Scientist: The target is an SCP2 domain-containing protein from Bordetella: MPCRVVPNTPAIFCHGKRAMFFEDIERIRSALQRSGRKYLTPRLEAVLGTVYQLKRGEESVYLCVEPSMAVRKHAHRPHCTIELGAPDWDTVLSGERSIMSKVLAGKCGFLKHERRYIMHFSMLLQAVLLEEKQ

The starting design is an 89-residue minibinder: SKAALKADAAAILAKIIKFVDDFHEYMKKSLQKIIRMRKEAKEAGGDPEKVKATEEYQKEKFAEFDKAMEKLEEMLEELDKALEKVAKA

Modelled complex:
Amino acid sequence: MPCRVVPNTPAIFCHGKRAMFFEDIERIRSALQRSGRKYLTPRLEAVLGTVYQLKRGEESVYLCVEPSMAVRKHAHRPHCTIELGAPDWDTVLSGERSIMSKVLAGKCGFLKHERRYIMHFSMLLQAVLLEEKQ
Amino acid sequence: SKAALKADAAAILAKIIKFVDDFHEYMKKSLQKIIRMRKEAKEAGGDPEKVKATEEYQKEKFAEFDKAMEKLEEMLEELDKALEKVAKA
């Protein structure tokens, strides 16, 4: 059974199914666009325009948090990189665990100056995911 | 001793993990209530008093979240110092 989607992005060709980290992050971007403004505080507004590189294995997706709310396959200089394995991304994107929980469990490497960006994104993402689930 | 310094760092990390887990649950419960308050205000036709109450409650809770994030940063700095001592021993 042939894979029905073959985009210009790096993708694993497979029979019938396809792992698409980009699609997962685009769903998050769409949810952030719908609901994210409700959860901005003065502290969180300080990271507007921040570009996050989100990595799962060899897949990288770049998300720019307000004002553009864009998802891109490439960006030259992300402000913060968050790398997790697939199982950890699954629990974060389901809303079961926070990104901060994964960082403290040693599941994600980061630089000291990235910690504030990770905390802020973790909070925004959790709030938006909770609202999407009701 | 190096062993004592490692024990100190581990104790700090354990406190941070508990703080993050507690904060996550508190944030979840707080957000659930905010979502309910927004829904109730919408069902009341956007009643200005209910909308205002929701905004004030959210401002209060988000101020608490900002304080918690600041506290977490302080604890992470304490951990960094403890780990630096281990590395130098």

How does it sit?

Colleague: All structures and binding effects here are computed predictions, not measurements. Two binder helices meet a mostly helical surface. On the first, I16 and V20 lie against target L104, while M27, L31 and I35 cover a patch including target Y39, M123, Q126 and L130. The second runs past target T41, R43 and M119 to K112 and R115.

Scientist: What does D66E+D80E do on the second helix?

Colleague: The modelled interaction stays about the same. E66 keeps the hydrogen bond to target T41 and adds a salt bridge to R43, while E80 still pairs with target K112 and R115 but packs less against K112. The starting design remains the current lead.

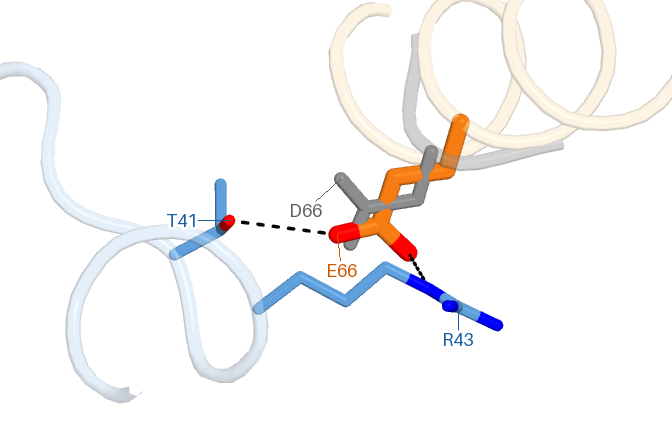
D66E beside target T41 and R43, with the old side chain gray, the new one orange and target residues blue. These views use one predicted model apiece and draw its polar contacts as dashes; a bond that most other predictions lack is treated as absent in the text.

Scientist: And R38N, on the first helix?

Colleague: Predicted strength hardly moves. Asparagine gives up hydrogen bonds to target Y39 and the backbone of target K38. It also removes a positive charge near that lysine, which may offset the loss.

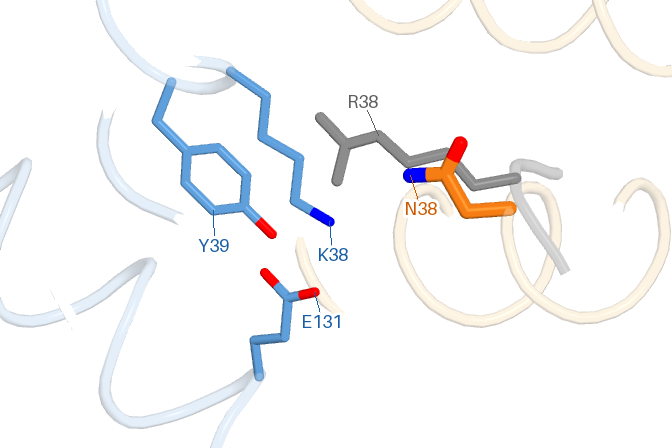
R38N with target K38, Y39 and E131.

Scientist: What about Q32V+L76E, one on each helix?

Colleague: The modelled interaction gets weaker. V32 still touches target L130, and E76 target R115, so the contacts don't explain it, and neither replacement can be singled out.

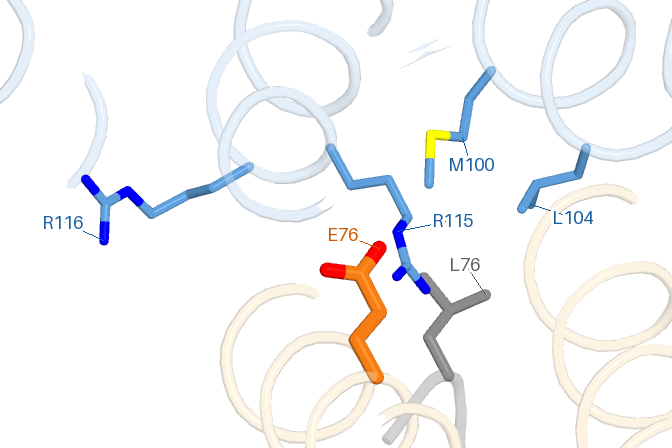
L76E among target M100, L104, R115 and R116.

Scientist: How does M69L fare?

Colleague: It leaves the prediction level. On the second helix, leucine keeps target M123 and trades R43 and H120 for M119, apparently an even exchange.

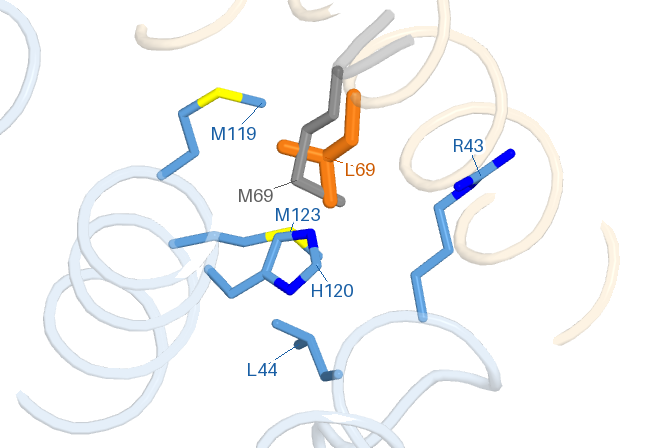
M69L with target R43, L44, M119, H120 and M123.

Scientist: And L72F, a turn further along?

Colleague: Computed strength is essentially unchanged. Leucine touches target M119, and the larger ring also reaches M100 and L104, but the wider contact brings no evident benefit.

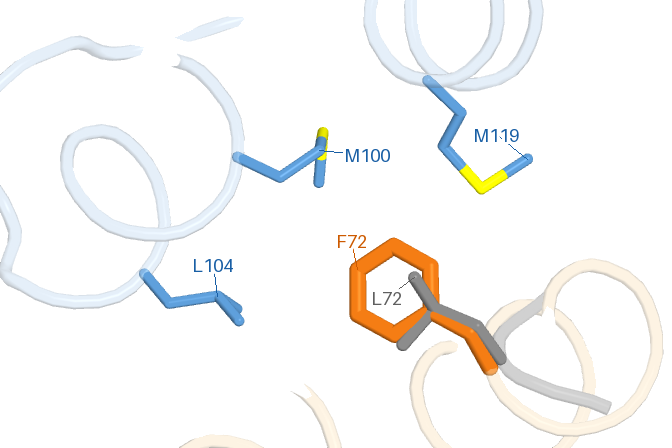
L72F with target M100, L104 and M119.

Scientist: What happens with D21N on the first helix?

Colleague: The modelled interaction holds steady. Aspartate only grazes target R97 and S101 in this design, and neutral asparagine grazes S101, so there seems little to lose.

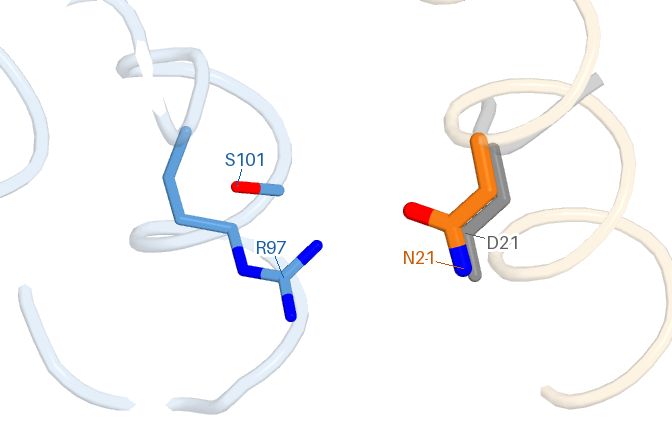
D21N near target R97 and S101.

Scientist: And Q32E, which adds a charge?

Colleague: It makes no real difference to the prediction. Glutamate, similar in shape to glutamine, rests on the same target residue, L130. The starting design is still the current lead.

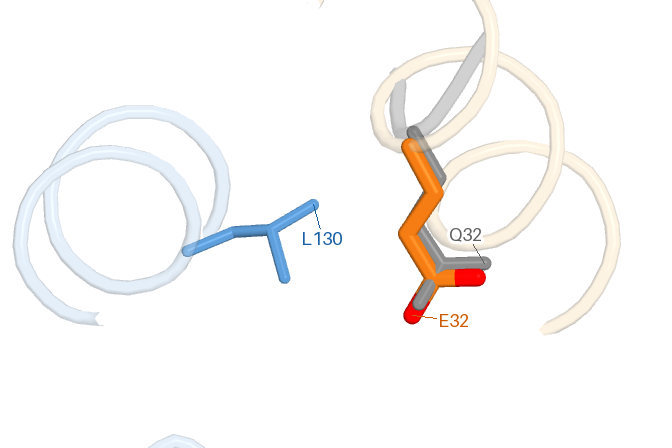
Q32E beside target L130.

Scientist: What does I16T do?

Colleague: The modelled interaction gets stronger, and this becomes the current lead. Isoleucine lies against target L104, which the smaller, polar threonine only brushes. Elsewhere, D21 gains a salt bridge to target R97, V20 meets target S101 and F23 meets target M123. Less bulk may let the first helix settle differently.

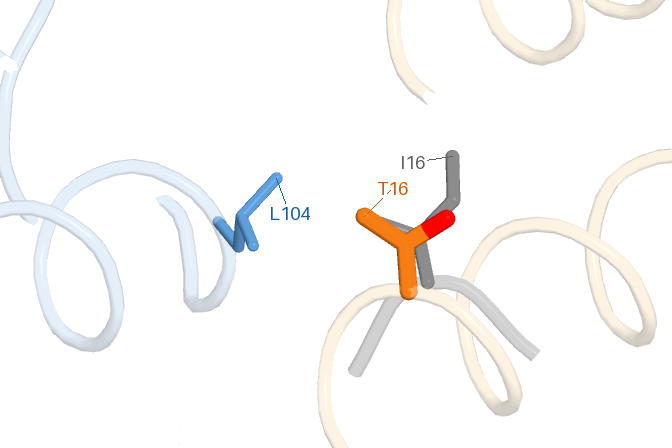
I16T beside target L104.

Scientist: With T16 in place, what about V20I+L72F?

Colleague: This step weakens the modelled interaction. I20 keeps target M100 and L104 but loses S101, F72 again extends from target M119 to M100 and L104, and H24 loses a hydrogen bond to the backbone of target G95. L72F was neutral earlier, so I20, or two larger side chains sharing one patch, may cause crowding.

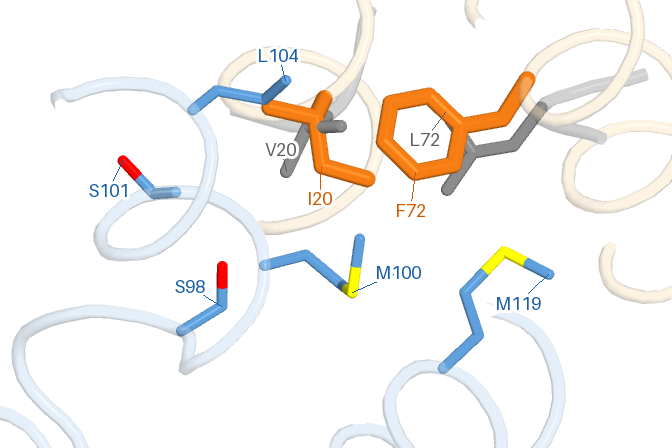
V20I+L72F with target S98, M100, S101, L104 and M119.

Scientist: And L76E+D80E?

Colleague: The predicted interaction comes out weaker. E76 forms a salt bridge with target R115 but loses leucine's contact with M100, and E80 lets go of target K112 and R115. Both steps containing L76E lose ground, suggesting that position prefers a nonpolar side chain, though neither isolates it.

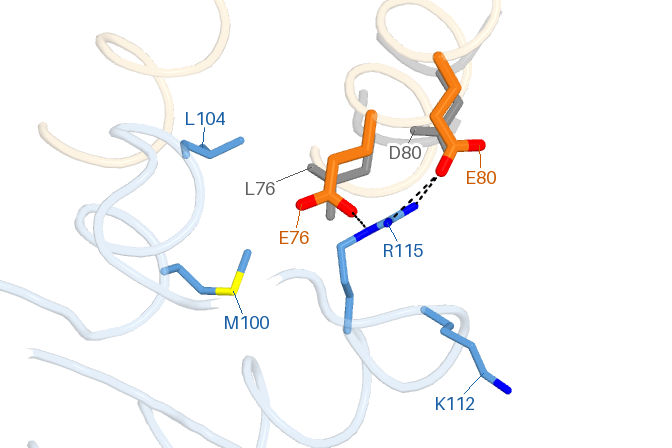
L76E+D80E with target M100, L104, K112 and R115.

Scientist: What comes of K28T, on the first helix?

Colleague: A stronger modelled interaction, so it joins I16T in the current lead. Lysine scarcely reaches target G95 and L130, whereas threonine hydrogen-bonds to target Q126 and rests against L130. Its hydroxyl and methyl groups seem to suit these neighbouring polar and nonpolar partners.

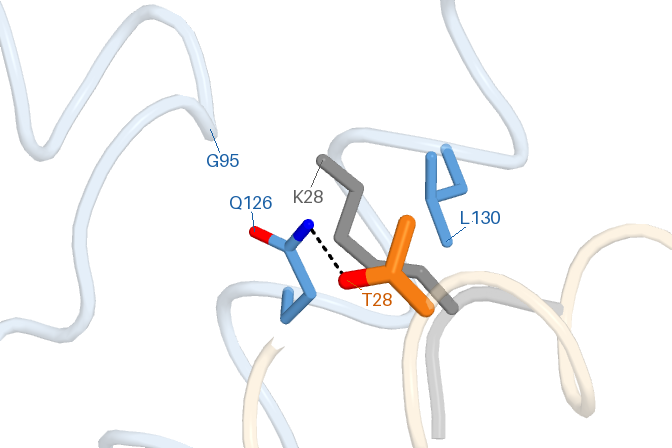
K28T with target G95, Q126 and L130.

Scientist: And L31P?

Colleague: The modelled interaction weakens. Leucine sits against target Y39, A127 and L130, while proline touches E131 and Q134 instead, and binder M27 loses target M123. Proline lacks the backbone hydrogen-bond donor a helix uses, so it may distort the helix as well as vacate the patch.

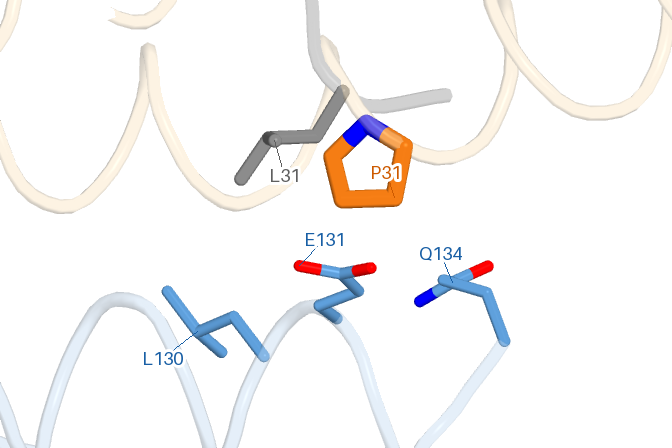
L31P with target L130, E131 and Q134, the old binder superimposed on the new pose.

Scientist: How about D21G+L31F?

Colleague: Together they make the predicted interaction weaker. Glycine loses aspartate's salt bridge to target R97 and hydrogen bond to S101. F31 keeps leucine's partners and adds target M123 and Q126, but binder F62 loses M123. The missing polar bonds, glycine's flexibility or the ring's bulk could each contribute.

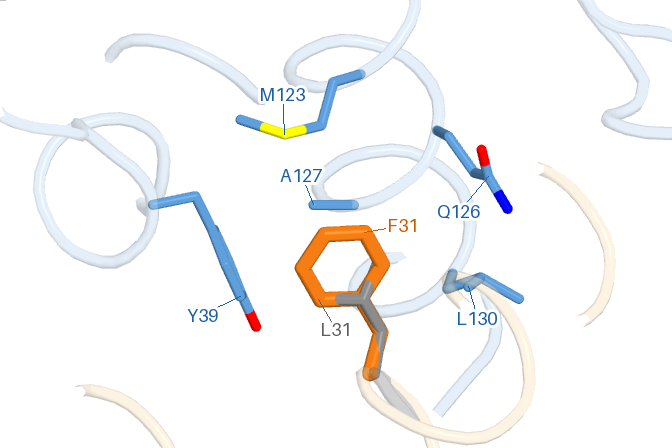
L31F among target Y39, M123, Q126, A127 and L130.

Scientist: What about I17L+T28I, both on the first helix?

Colleague: The computed interaction gets weaker. L17 keeps target L104 but drops A105. I28 still touches target L130, but has no hydroxyl to bond with Q126. Either loss could matter.

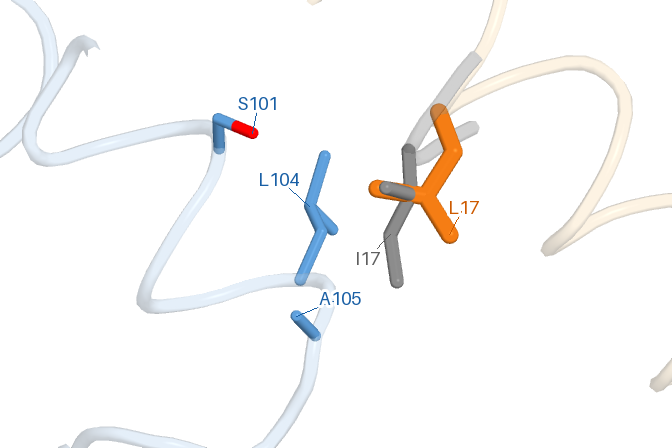
I17L with target S101, L104 and A105.

Scientist: And D21L alone?

Colleague: It weakens the modelled interaction. Leucine merely skims target S101, giving up the bonds to R97 and S101. D21N was tolerated before those bonds appeared, so the aspartate's value probably depends on the surrounding design, though asparagine is also the milder replacement.

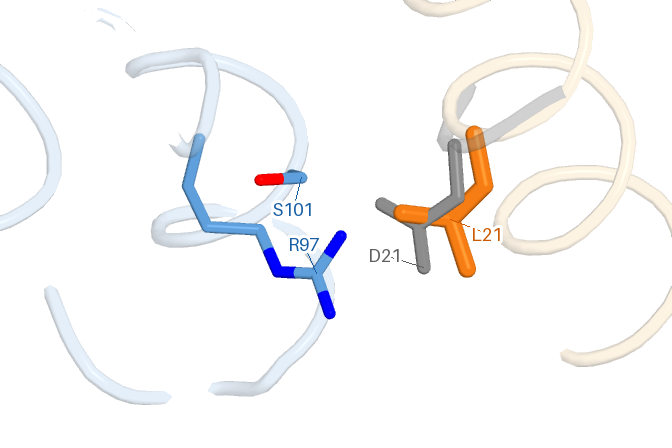
D21L near target R97 and S101.

Scientist: What does I35V do?

Colleague: The interaction is predicted to get weaker. Valine, one carbon smaller, keeps target E131 and Q134 but no longer reaches L130, which suggests that this nonpolar contact matters.

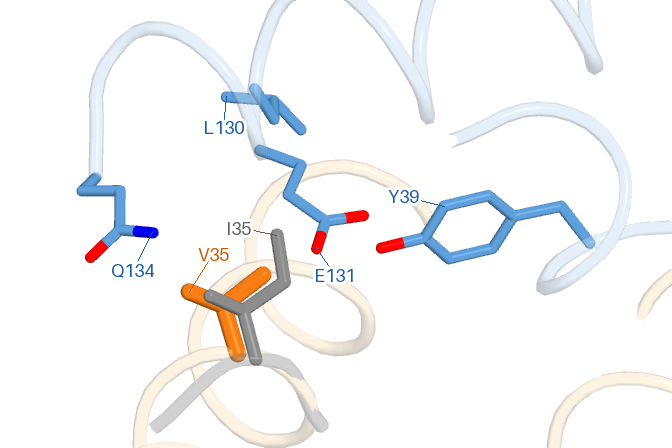
I35V with target Y39, L130, E131 and Q134.

Scientist: And M27R+E77A?

Colleague: The modelled interaction grows stronger, and both enter the current lead. Arginine's long chain preserves methionine's packing against target M123 and Q126, while it adds hydrogen bonds to Q126 and the M123 backbone. Binder H24 also gains bonds to Q126. On the second helix, E77 hardly meets target R115, and alanine makes no lasting contact. The contacts point to R27, but this step cannot separate the two.

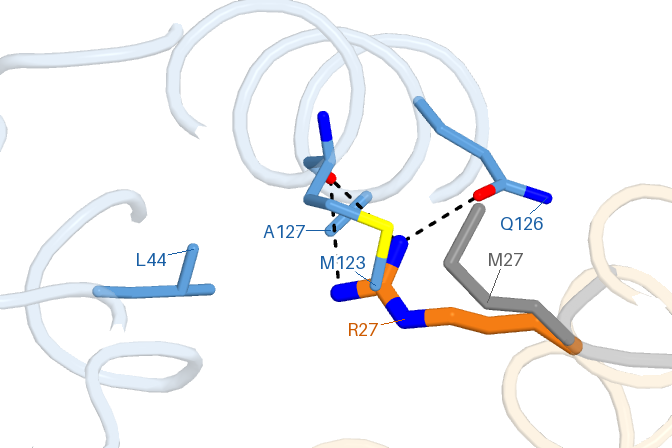
M27R with target L44, M123, Q126 and A127.

Scientist: How does L76M compare with that design?

Colleague: Predicted strength is much the same, so leucine stays. Methionine touches the same target residues, M100 and R115, consistent with either nonpolar side chain serving here.

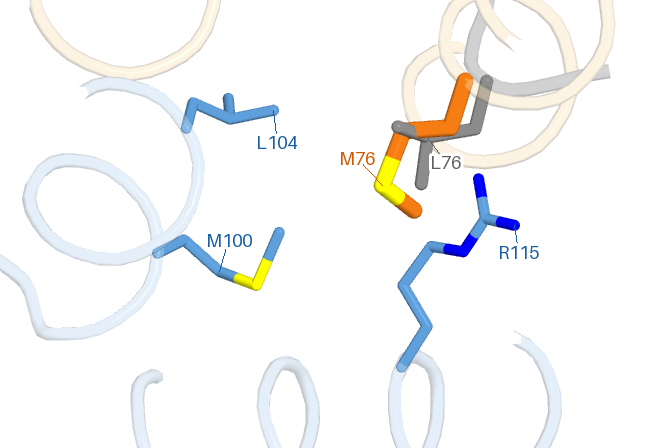
L76M with target M100, L104 and R115.

Scientist: And H24N, on the first helix?

Colleague: The modelled interaction is about as strong as before, so histidine stays. It bonds to target Q126 and the G95 backbone and lies against R97 and S98, whereas asparagine only brushes target S98, S101 and Q126. T16 and V20 regain target L104, which may compensate, but the contacts don't clearly explain the tie.

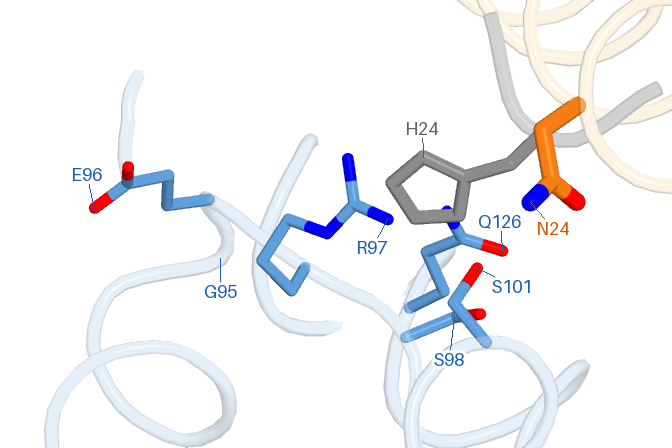
H24N with target G95, E96, R97, S98, S101 and Q126.

Scientist: Which design is best overall?

Colleague: The one carrying I16T+M27R+K28T+E77A, whose modelled interaction is far stronger than the starting design's. Its sequence is: SKAALKADAAAILAKTIKFVDDFHEYRTKSLQKIIRMRKEAKEAGGDPEKVKATEEYQKEKFAEFDKAMEKLEEMLAELDKALEKVAKA

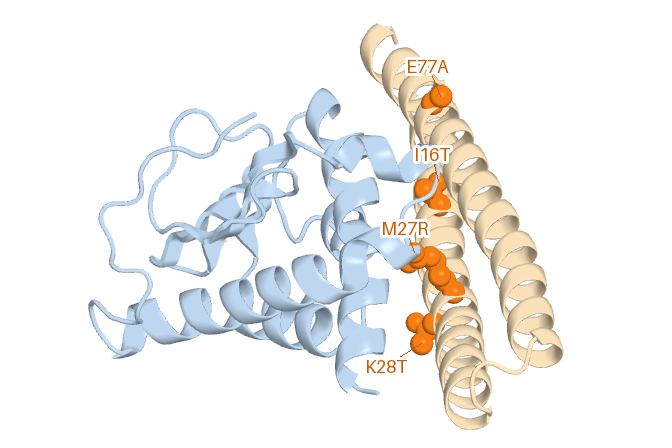
The final complex, with the target pale blue, the binder pale orange and side chains that differ from the start as orange spheres.

Scientist: So what does this target want from a binder?

Colleague: The predictions favor nonpolar packing bordered by polar bonds. On the first helix, that means leucine at 31 and isoleucine at 35 against target L130, threonine at 28 bonding to target Q126, and aspartate at 21 pairing with target R97 and S101. They prefer threonine to isoleucine at 16, and favor arginine at 27, at least alongside alanine at 77. On the second helix, the best design sets nonpolar side chains at 69, 72 and 76 against target M123, M119 and M100, with acids at 70, 73 and 80 facing target R43, R116 and R115, although 70 and 73 are never varied.

The predictions argue against proline at 31, shortening 35 or putting leucine at 21. From paired replacements only, they also caution against glutamate at 76, removing the hydroxyl at 28 and enlarging 20 and 72 together. Extra contacts alone don't ensure stronger predicted binding.